Our target is 50S ribosomal protein L29 from Planctomycetota: MLKDRSRIERQLTFSQQQLSVIEAKLETDGVTGKARTKNPVWRKLSAEHRQLRRRLYAVAALEKREADAAQRKADKANGVAAPVEA

Our starting binder is a nanobody, numbered sequentially along the chain: QVQLQESGGGLVQAGGSLRLSCAASGRTSSINLVGWFRQAPGKEREFVATVLLQYDITVYADFVKGRFTLSRDNAKNMVYLQMNSLKPEDTAVYYCGAIDPEYQYPTEEGYDYWGQGTQVTVSS

A model of the two together, with the target as the first chain:
């Protein structure tokens, strides 16, 4: 289960720092924009960052589905009409 | 948890050289980013250099202009800052910091652990 949200968030923060370091190094070398995609370290770190973002999104989506299901179960048990949007 | 200890500071004449060391101890296997900062009296702490250990990528502050070189000894868990062509304006307390991806992200400079600092004084 992807229940260690805080661990994923810490890994994402560190992944962002690594990506920032490689991007600063490339900028010092005059490499910016699309030219960065030719650097293998940038590609690896960029891909790892995207993977962590996808994992965090998946955890959030699972949490939302579980919360919605629990709310529907509570609403059914209480006979409560569907919520009115504000 | 990680402990950092700086050493190698001292008094040196302008134009001289010093090598600072940052020794890491404790659970160091997850440390992946190490940096050097400095703080002169009455000034804010400023970035000097950092190394991304996994890829051996080093970035320096603009004021370094090739005078400092960051290196390491993996067998000893040491990171070094070789400082050449020192100027009086390099006078400061130098700190090393480290990032542990298994630790809570700190609010400033992005570093989880800090050493106590080592004084560098450059006389004219």

The site is helical. On the target, Phe14, Val21, Val41 and Leu45 offer hydrophobic surface among polar neighbours such as Arg10, Gln17, Gln18 and Lys44. At the outset, the binder's CDR1 and CDR3 meet Phe14, while CDR2 covers Val21 and Val41. Nothing here is measured in a lab: every structure and every outcome is a computed prediction.

## Design 1

We begin with p.Tyr55His/p.Tyr105Trp. The binder's Tyr55 rests on the target's Val41, Lys44 and Leu45, while Tyr105 has no lasting contact. This form is predicted to perform worse than the starting sequence, which remains the parent. No reliable pose emerges. The smaller, more polar histidine may cover that patch poorly, but either mutation could be responsible.

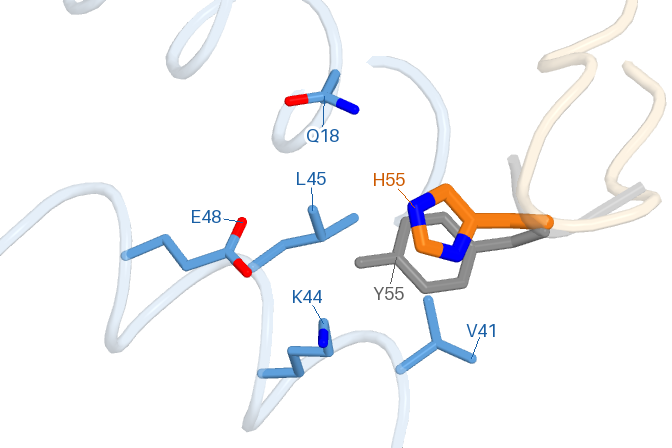
p.Tyr55His, overlaid on the parent's pose near Val41, Lys44 and Leu45, with the old side chain gray, the new one orange and target residues blue. Each close-up shows one of several predicted models, with close polar atoms joined by dashes; a bond that most other predictions lack is treated as absent in the text.

## Design 2

Next is p.Tyr103Leu/p.Tyr105Lys, in CDR3, where only Tyr103 of the two grazes the target's Arg10. The pair renders the binder more potent in the prediction, and this becomes the parent sequence. Both new residues merely brush Arg10, so the contacts do not explain the gain.

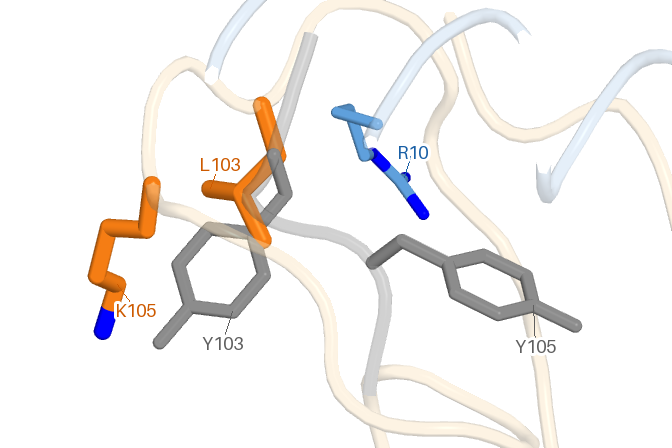
p.Tyr103Leu/p.Tyr105Lys beside the target's Arg10, with the old binder overlaid on the new pose.

## Design 3

Now take p.Leu52Asp/p.Tyr55Asn/p.Thr107Gln. Leu52 lies against the target's Gln18 and Val21. Tyr55 touches Val41 and hydrogen-bonds to Lys44, while Thr107 touches Arg10 and hydrogen-bonds to Thr13. Predicted binding moves downward, so the parent stays. The model finds no convincing pose, plausibly because two nonpolar contacts in CDR2 are handed to short, polar side chains.

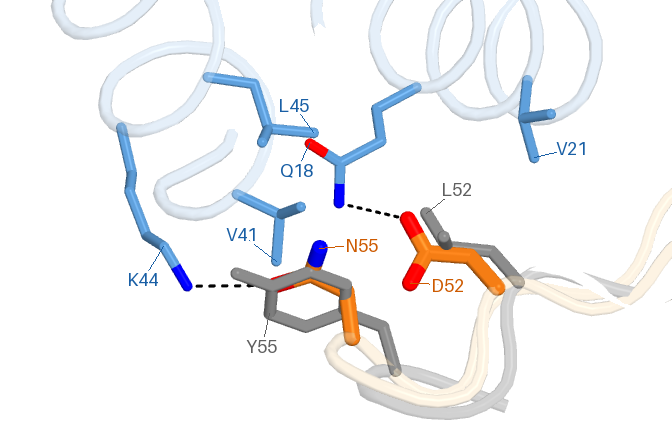
p.Leu52Asp/p.Tyr55Asn with the target's Gln18, Val21, Val41, Lys44 and Leu45.

## Design 4

In p.Tyr55Ser/p.Gly110Phe, we replace the tyrosine at the target's Val41 and Lys44, and a glycine whose backbone hydrogen-bonds to Gln17. Following these mutations, predicted binding is sharply reduced, and we keep the parent. The pose becomes uncertain. Serine probably cannot fill the ring's place, though this design cannot separate the two mutations.

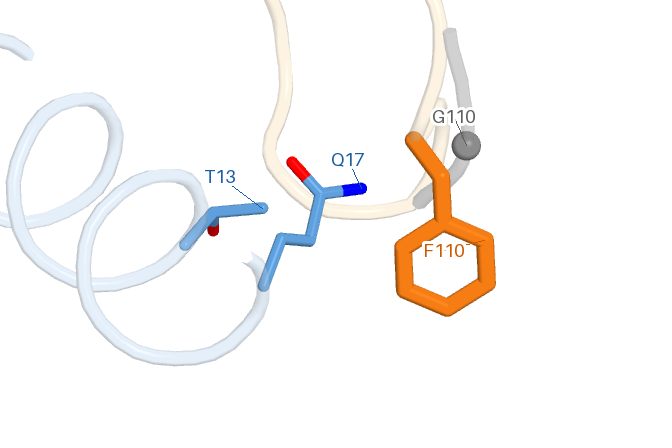
p.Gly110Phe, overlaid on the parent's pose near the target's Thr13 and Gln17.

## Design 5

Consider p.Ile99Val/p.Glu102Ser. Ile99 sits on the target's Phe14, and Glu102 has no steady partner. In this variant, the binder's modelled hold is stronger, giving us a new parent sequence. Val99 still meets Phe14 and Ser102 remains free, so the contacts leave the improvement unexplained.

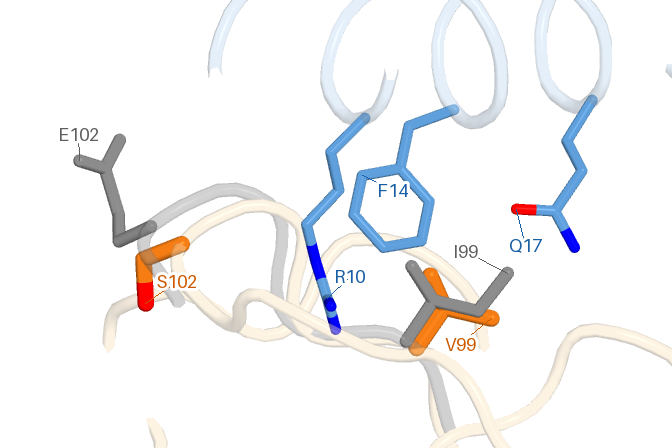
p.Ile99Val/p.Glu102Ser with the target's Arg10, Phe14 and Gln17.

## Design 6

The mutations p.Gln54Asn/p.Leu103Met alter two light contacts: Gln54 skims the target's Gln18 and Lys44, and Leu103 skims Arg10. Were the binder to take these on, we would expect essentially no change in binding, so the parent stands. Asn54 loses touch and Met103 still grazes Arg10. Both positions seem peripheral.

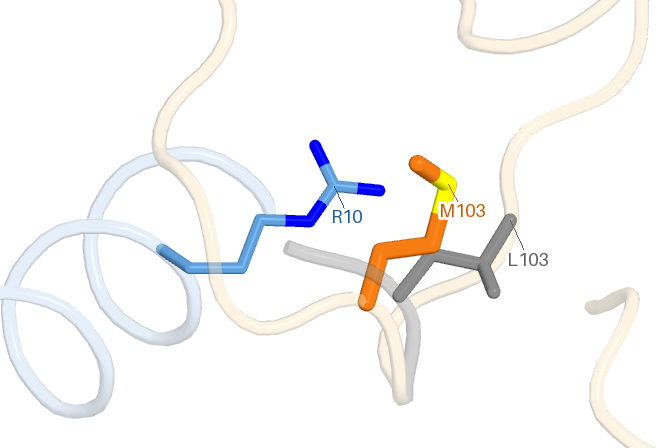
p.Leu103Met beside the target's Arg10.

## Design 7

With p.Gly110Thr, we revisit the backbone hydrogen bond to the target's Gln17. This form is predicted to perform on a par with the parent, and is not carried forward. Thr110 keeps the bond, which needs no particular side chain.

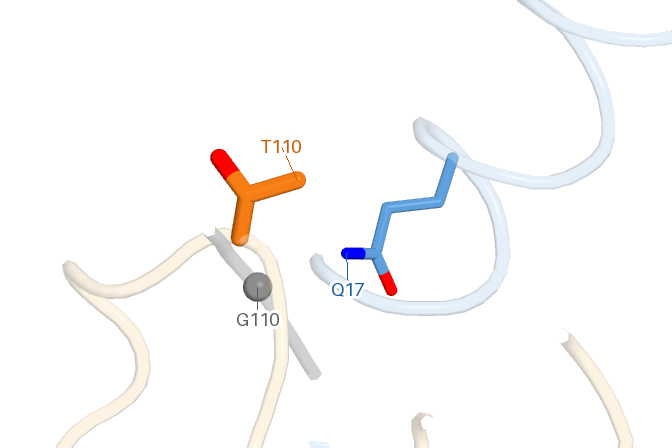
p.Gly110Thr beside the target's Gln17.

## Design 8

In CDR1, p.Asn32Lys replaces a residue that now only brushes the target's Gln18. The mutation renders the binder more potent, as computed, and joins the parent sequence. Lys32 lies against Phe14. Its long hydrocarbon stem probably covers the ring while leaving the charged tip in water.

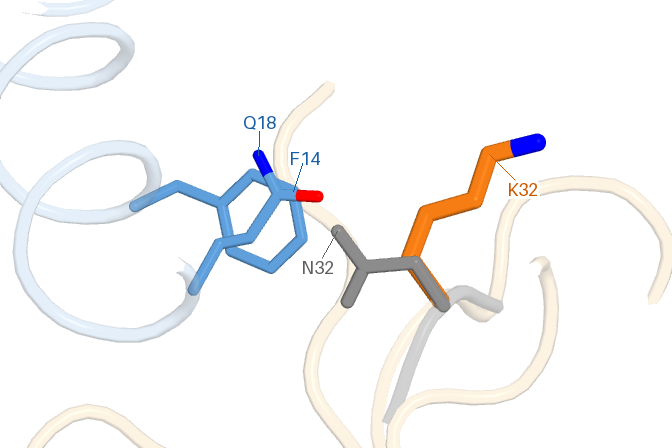
p.Asn32Lys with the target's Phe14 and Gln18.

## Design 9

Next, p.Pro106Val changes a CDR3 proline with no regular target contact. Predicted binding moves neither up nor down, and the parent is retained. Val106 reaches the target's Arg10, and the binder's Val99 picks up Gln17. Extra contacts, then, need not improve a design.

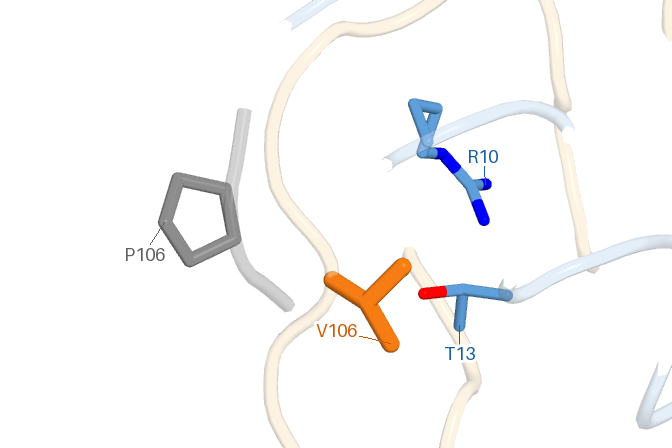
p.Pro106Val with the target's Arg10 and Thr13.

## Design 10

We turn to p.Leu33Ile/p.Val59Ser/p.Gln104Glu. Leu33 touches the target's Phe14, Val59 spans Val21, Ala24 and Lys25, and Gln104 meets Arg7. Following these mutations, predicted binding is enhanced, and all three enter the parent sequence.

Ile33 contacts both Phe14 and Gln17, Ser59 keeps only Ala24, and Glu104 comes away. The binder's Ile57 also gains the target's Ile22. The binder may sit more snugly on the helix, but no single mutation can claim the credit.

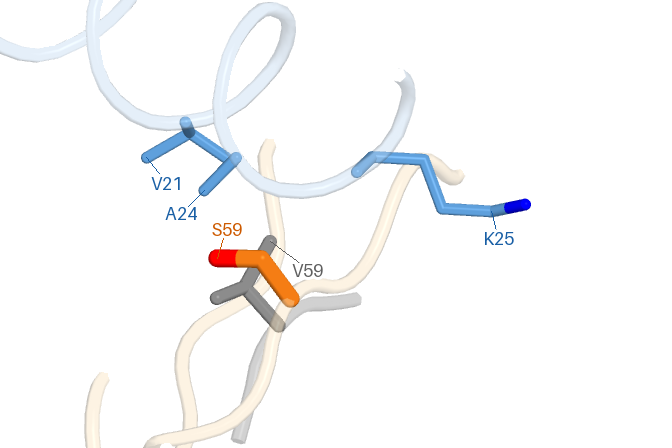
p.Val59Ser with the target's Val21, Ala24 and Lys25.

## Design 11

Now p.Ile33Lys replaces the side chain lying on the target's Phe14 and Gln17. In this variant, the modelled hold is much weaker, so Ile33 stays. There is no trustworthy pose. Leucine and isoleucine both fit here, suggesting that this position, unlike neighbouring 32, is too enclosed for a charge.

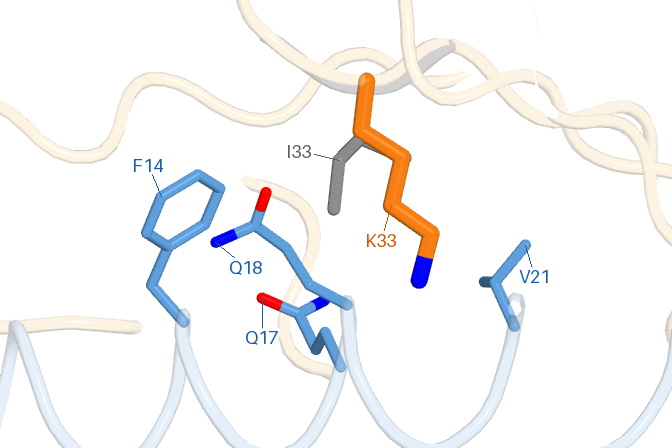
p.Ile33Lys, overlaid on the parent's pose near the target's Phe14, Gln17, Gln18 and Val21.

## Design 12

With p.Tyr55Ala, we remove a ring that covers the target's Val41 and Leu45 and hydrogen-bonds to Lys44. Were the binder to take this on, the expected result would be a large loss of binding, so we keep the parent. Ala55 scarcely reaches Val41, and the pose shifts. This lone mutation points to tyrosine as an anchor, consistent with the designs containing histidine, asparagine or serine here.

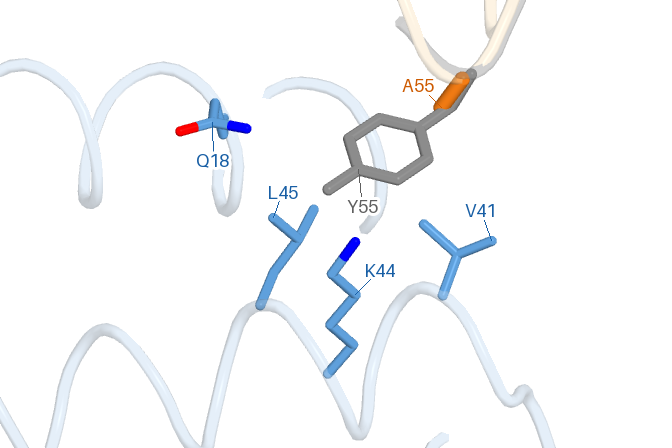
p.Tyr55Ala with the target's Gln18, Val41, Lys44 and Leu45.

## Design 13

In p.Ser59Lys/p.Asp100Ser, the outgoing Ser59 touches the target's Ala24, and Asp100 bonds through its backbone to Arg10. This form is predicted to perform worse than the parent, and is set aside. Lys59 contacts Val21 and Ala24 and hydrogen-bonds to Ser20, while Ser100 keeps the backbone bond. No lost contact explains the decline. Perhaps a more positive binder suits this basic target less well.

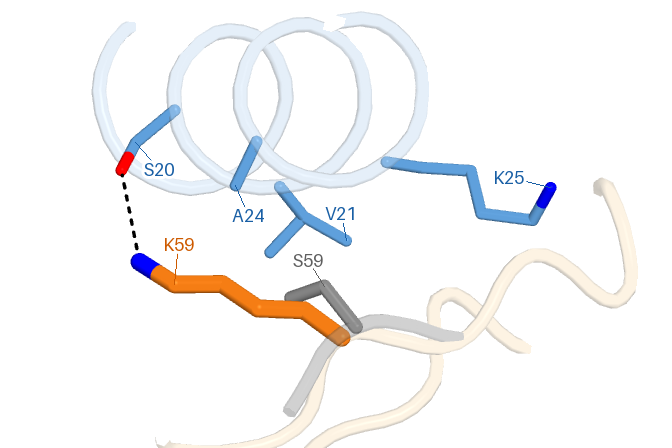
p.Ser59Lys with the target's Ser20, Val21, Ala24 and Lys25.

## Design 14

The mutation p.Leu52Phe enlarges the residue resting on the target's Gln18 and Val21. It renders the binder far less potent in the prediction, so Leu52 stays. The model cannot settle on a pose. Phenylalanine is still hydrophobic, so its bulk or shape is the likely problem. Together with the aspartate in design 3, this suggests a close-fitting, nonpolar space.

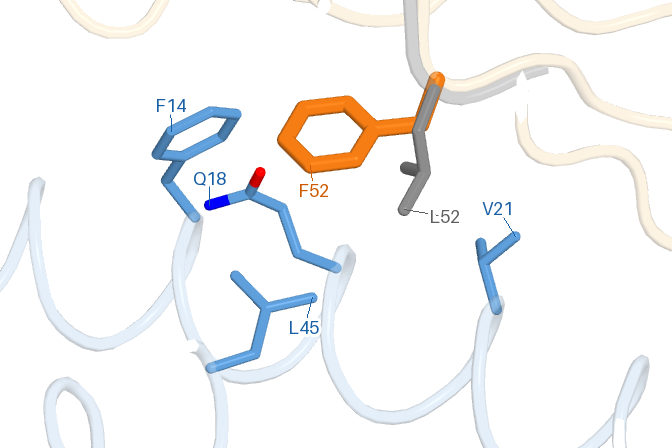
p.Leu52Phe, overlaid on the parent's pose near the target's Phe14, Gln18, Val21 and Leu45.

## Design 15

Take p.Thr107Pro/p.Gly110Tyr. Thr107 currently has no stable contact, and Gly110 makes its backbone bond to the target's Gln17. Predicted binding shows no clear movement, leaving the parent in place. Pro107 grazes Thr13, while Tyr110 keeps the bond and leans on Thr13 and Gln17. A ring evidently fits at 110, which makes p.Tyr55Ser the likelier cause of the loss in design 4.

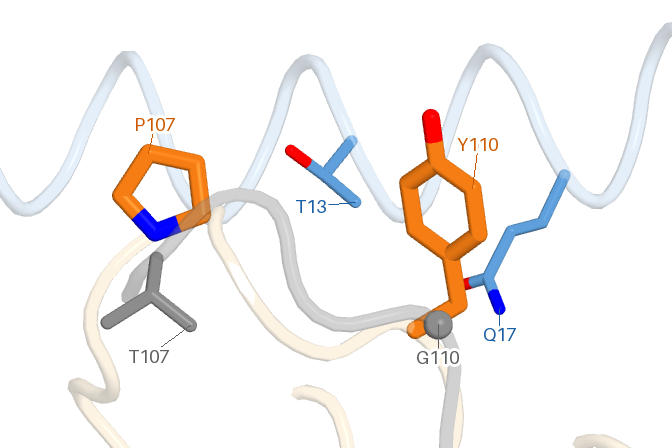
p.Thr107Pro/p.Gly110Tyr with the target's Thr13 and Gln17.

## Design 16

Here we have p.Tyr55Glu/p.Pro101Val/p.Pro106Phe. Tyr55 engages the target's Val41, Leu45 and Lys44. Pro101 lies on Phe14 with a backbone hydrogen bond to Gln11, and Pro106 has no steady contact. Following these mutations, predicted binding is greatly reduced, and none is kept.

Glu55 still touches Val41 and Leu45 but bonds to Gln18 instead of Lys44. Val101 retains Phe14 but loses Gln11, and Phe106 meets Glu9 and Arg10. Losing the tyrosine is a likely cause, though removing two prolines may also loosen CDR3.

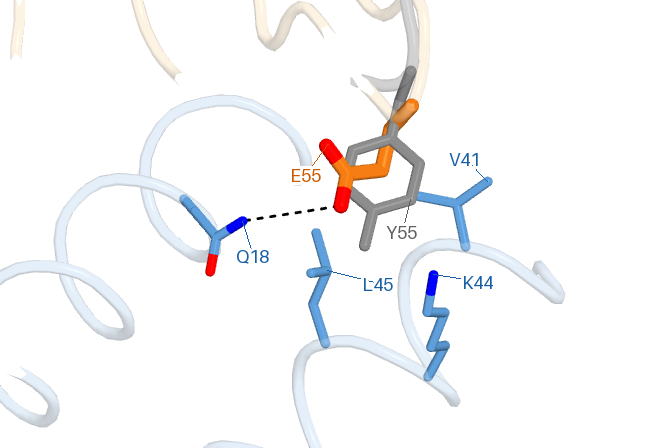
p.Tyr55Glu with the target's Gln18, Val41, Lys44 and Leu45.

## What the target wants

The best sequence overall is design 10: QVQLQESGGGLVQAGGSLRLSCAASGRTSSIKIVGWFRQAPGKEREFVATVLLQYDITSYADFVKGRFTLSRDNAKNMVYLQMNSLKPEDTAVYYCGAVDPSLEKPTEEGYDYWGQGTQVTVSS

It carries p.Asn32Lys/p.Leu33Ile/p.Val59Ser/p.Ile99Val/p.Glu102Ser/p.Tyr103Leu/p.Gln104Glu/p.Tyr105Lys. It is predicted to bind far better than the start, with a confidently modelled interface.

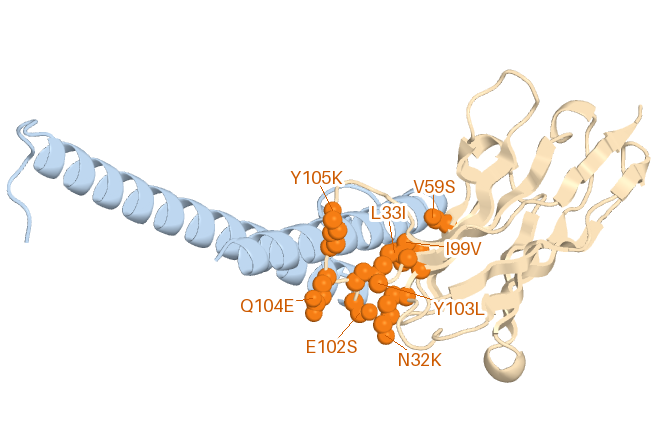
The final complex, with the target pale blue, the binder pale orange and the side chains that differ from the start as orange spheres.

The predictions favor surrounding the target's Phe14 with aliphatic surface, supplied by the binder's Ile33, Val99, Pro101 and the stem of Lys32. In CDR2, they favor Tyr55 over the target's Val41 and Leu45, bonded to Lys44, and a medium-sized hydrophobic residue, Leu52, against Gln18 and Val21. The binder's Thr50 and Ile57 extend that surface, though neither is varied here, and a small serine suffices at 59.

CDR3 supplies polar contacts: backbone bonds from positions 100, 101 and 110 to the target's Arg10, Gln11 and Gln17, respectively, and a salt bridge from the binder's Asp112 to Arg10. Positions 54, 103, 106, 107 and 110 tolerate some variation.

The predictions argue against shrinking Tyr55, putting a ring or probably a charge at 52, and placing lysine at 33. Above all, they favor preserving the fit at those three positions over adding contacts at the rim.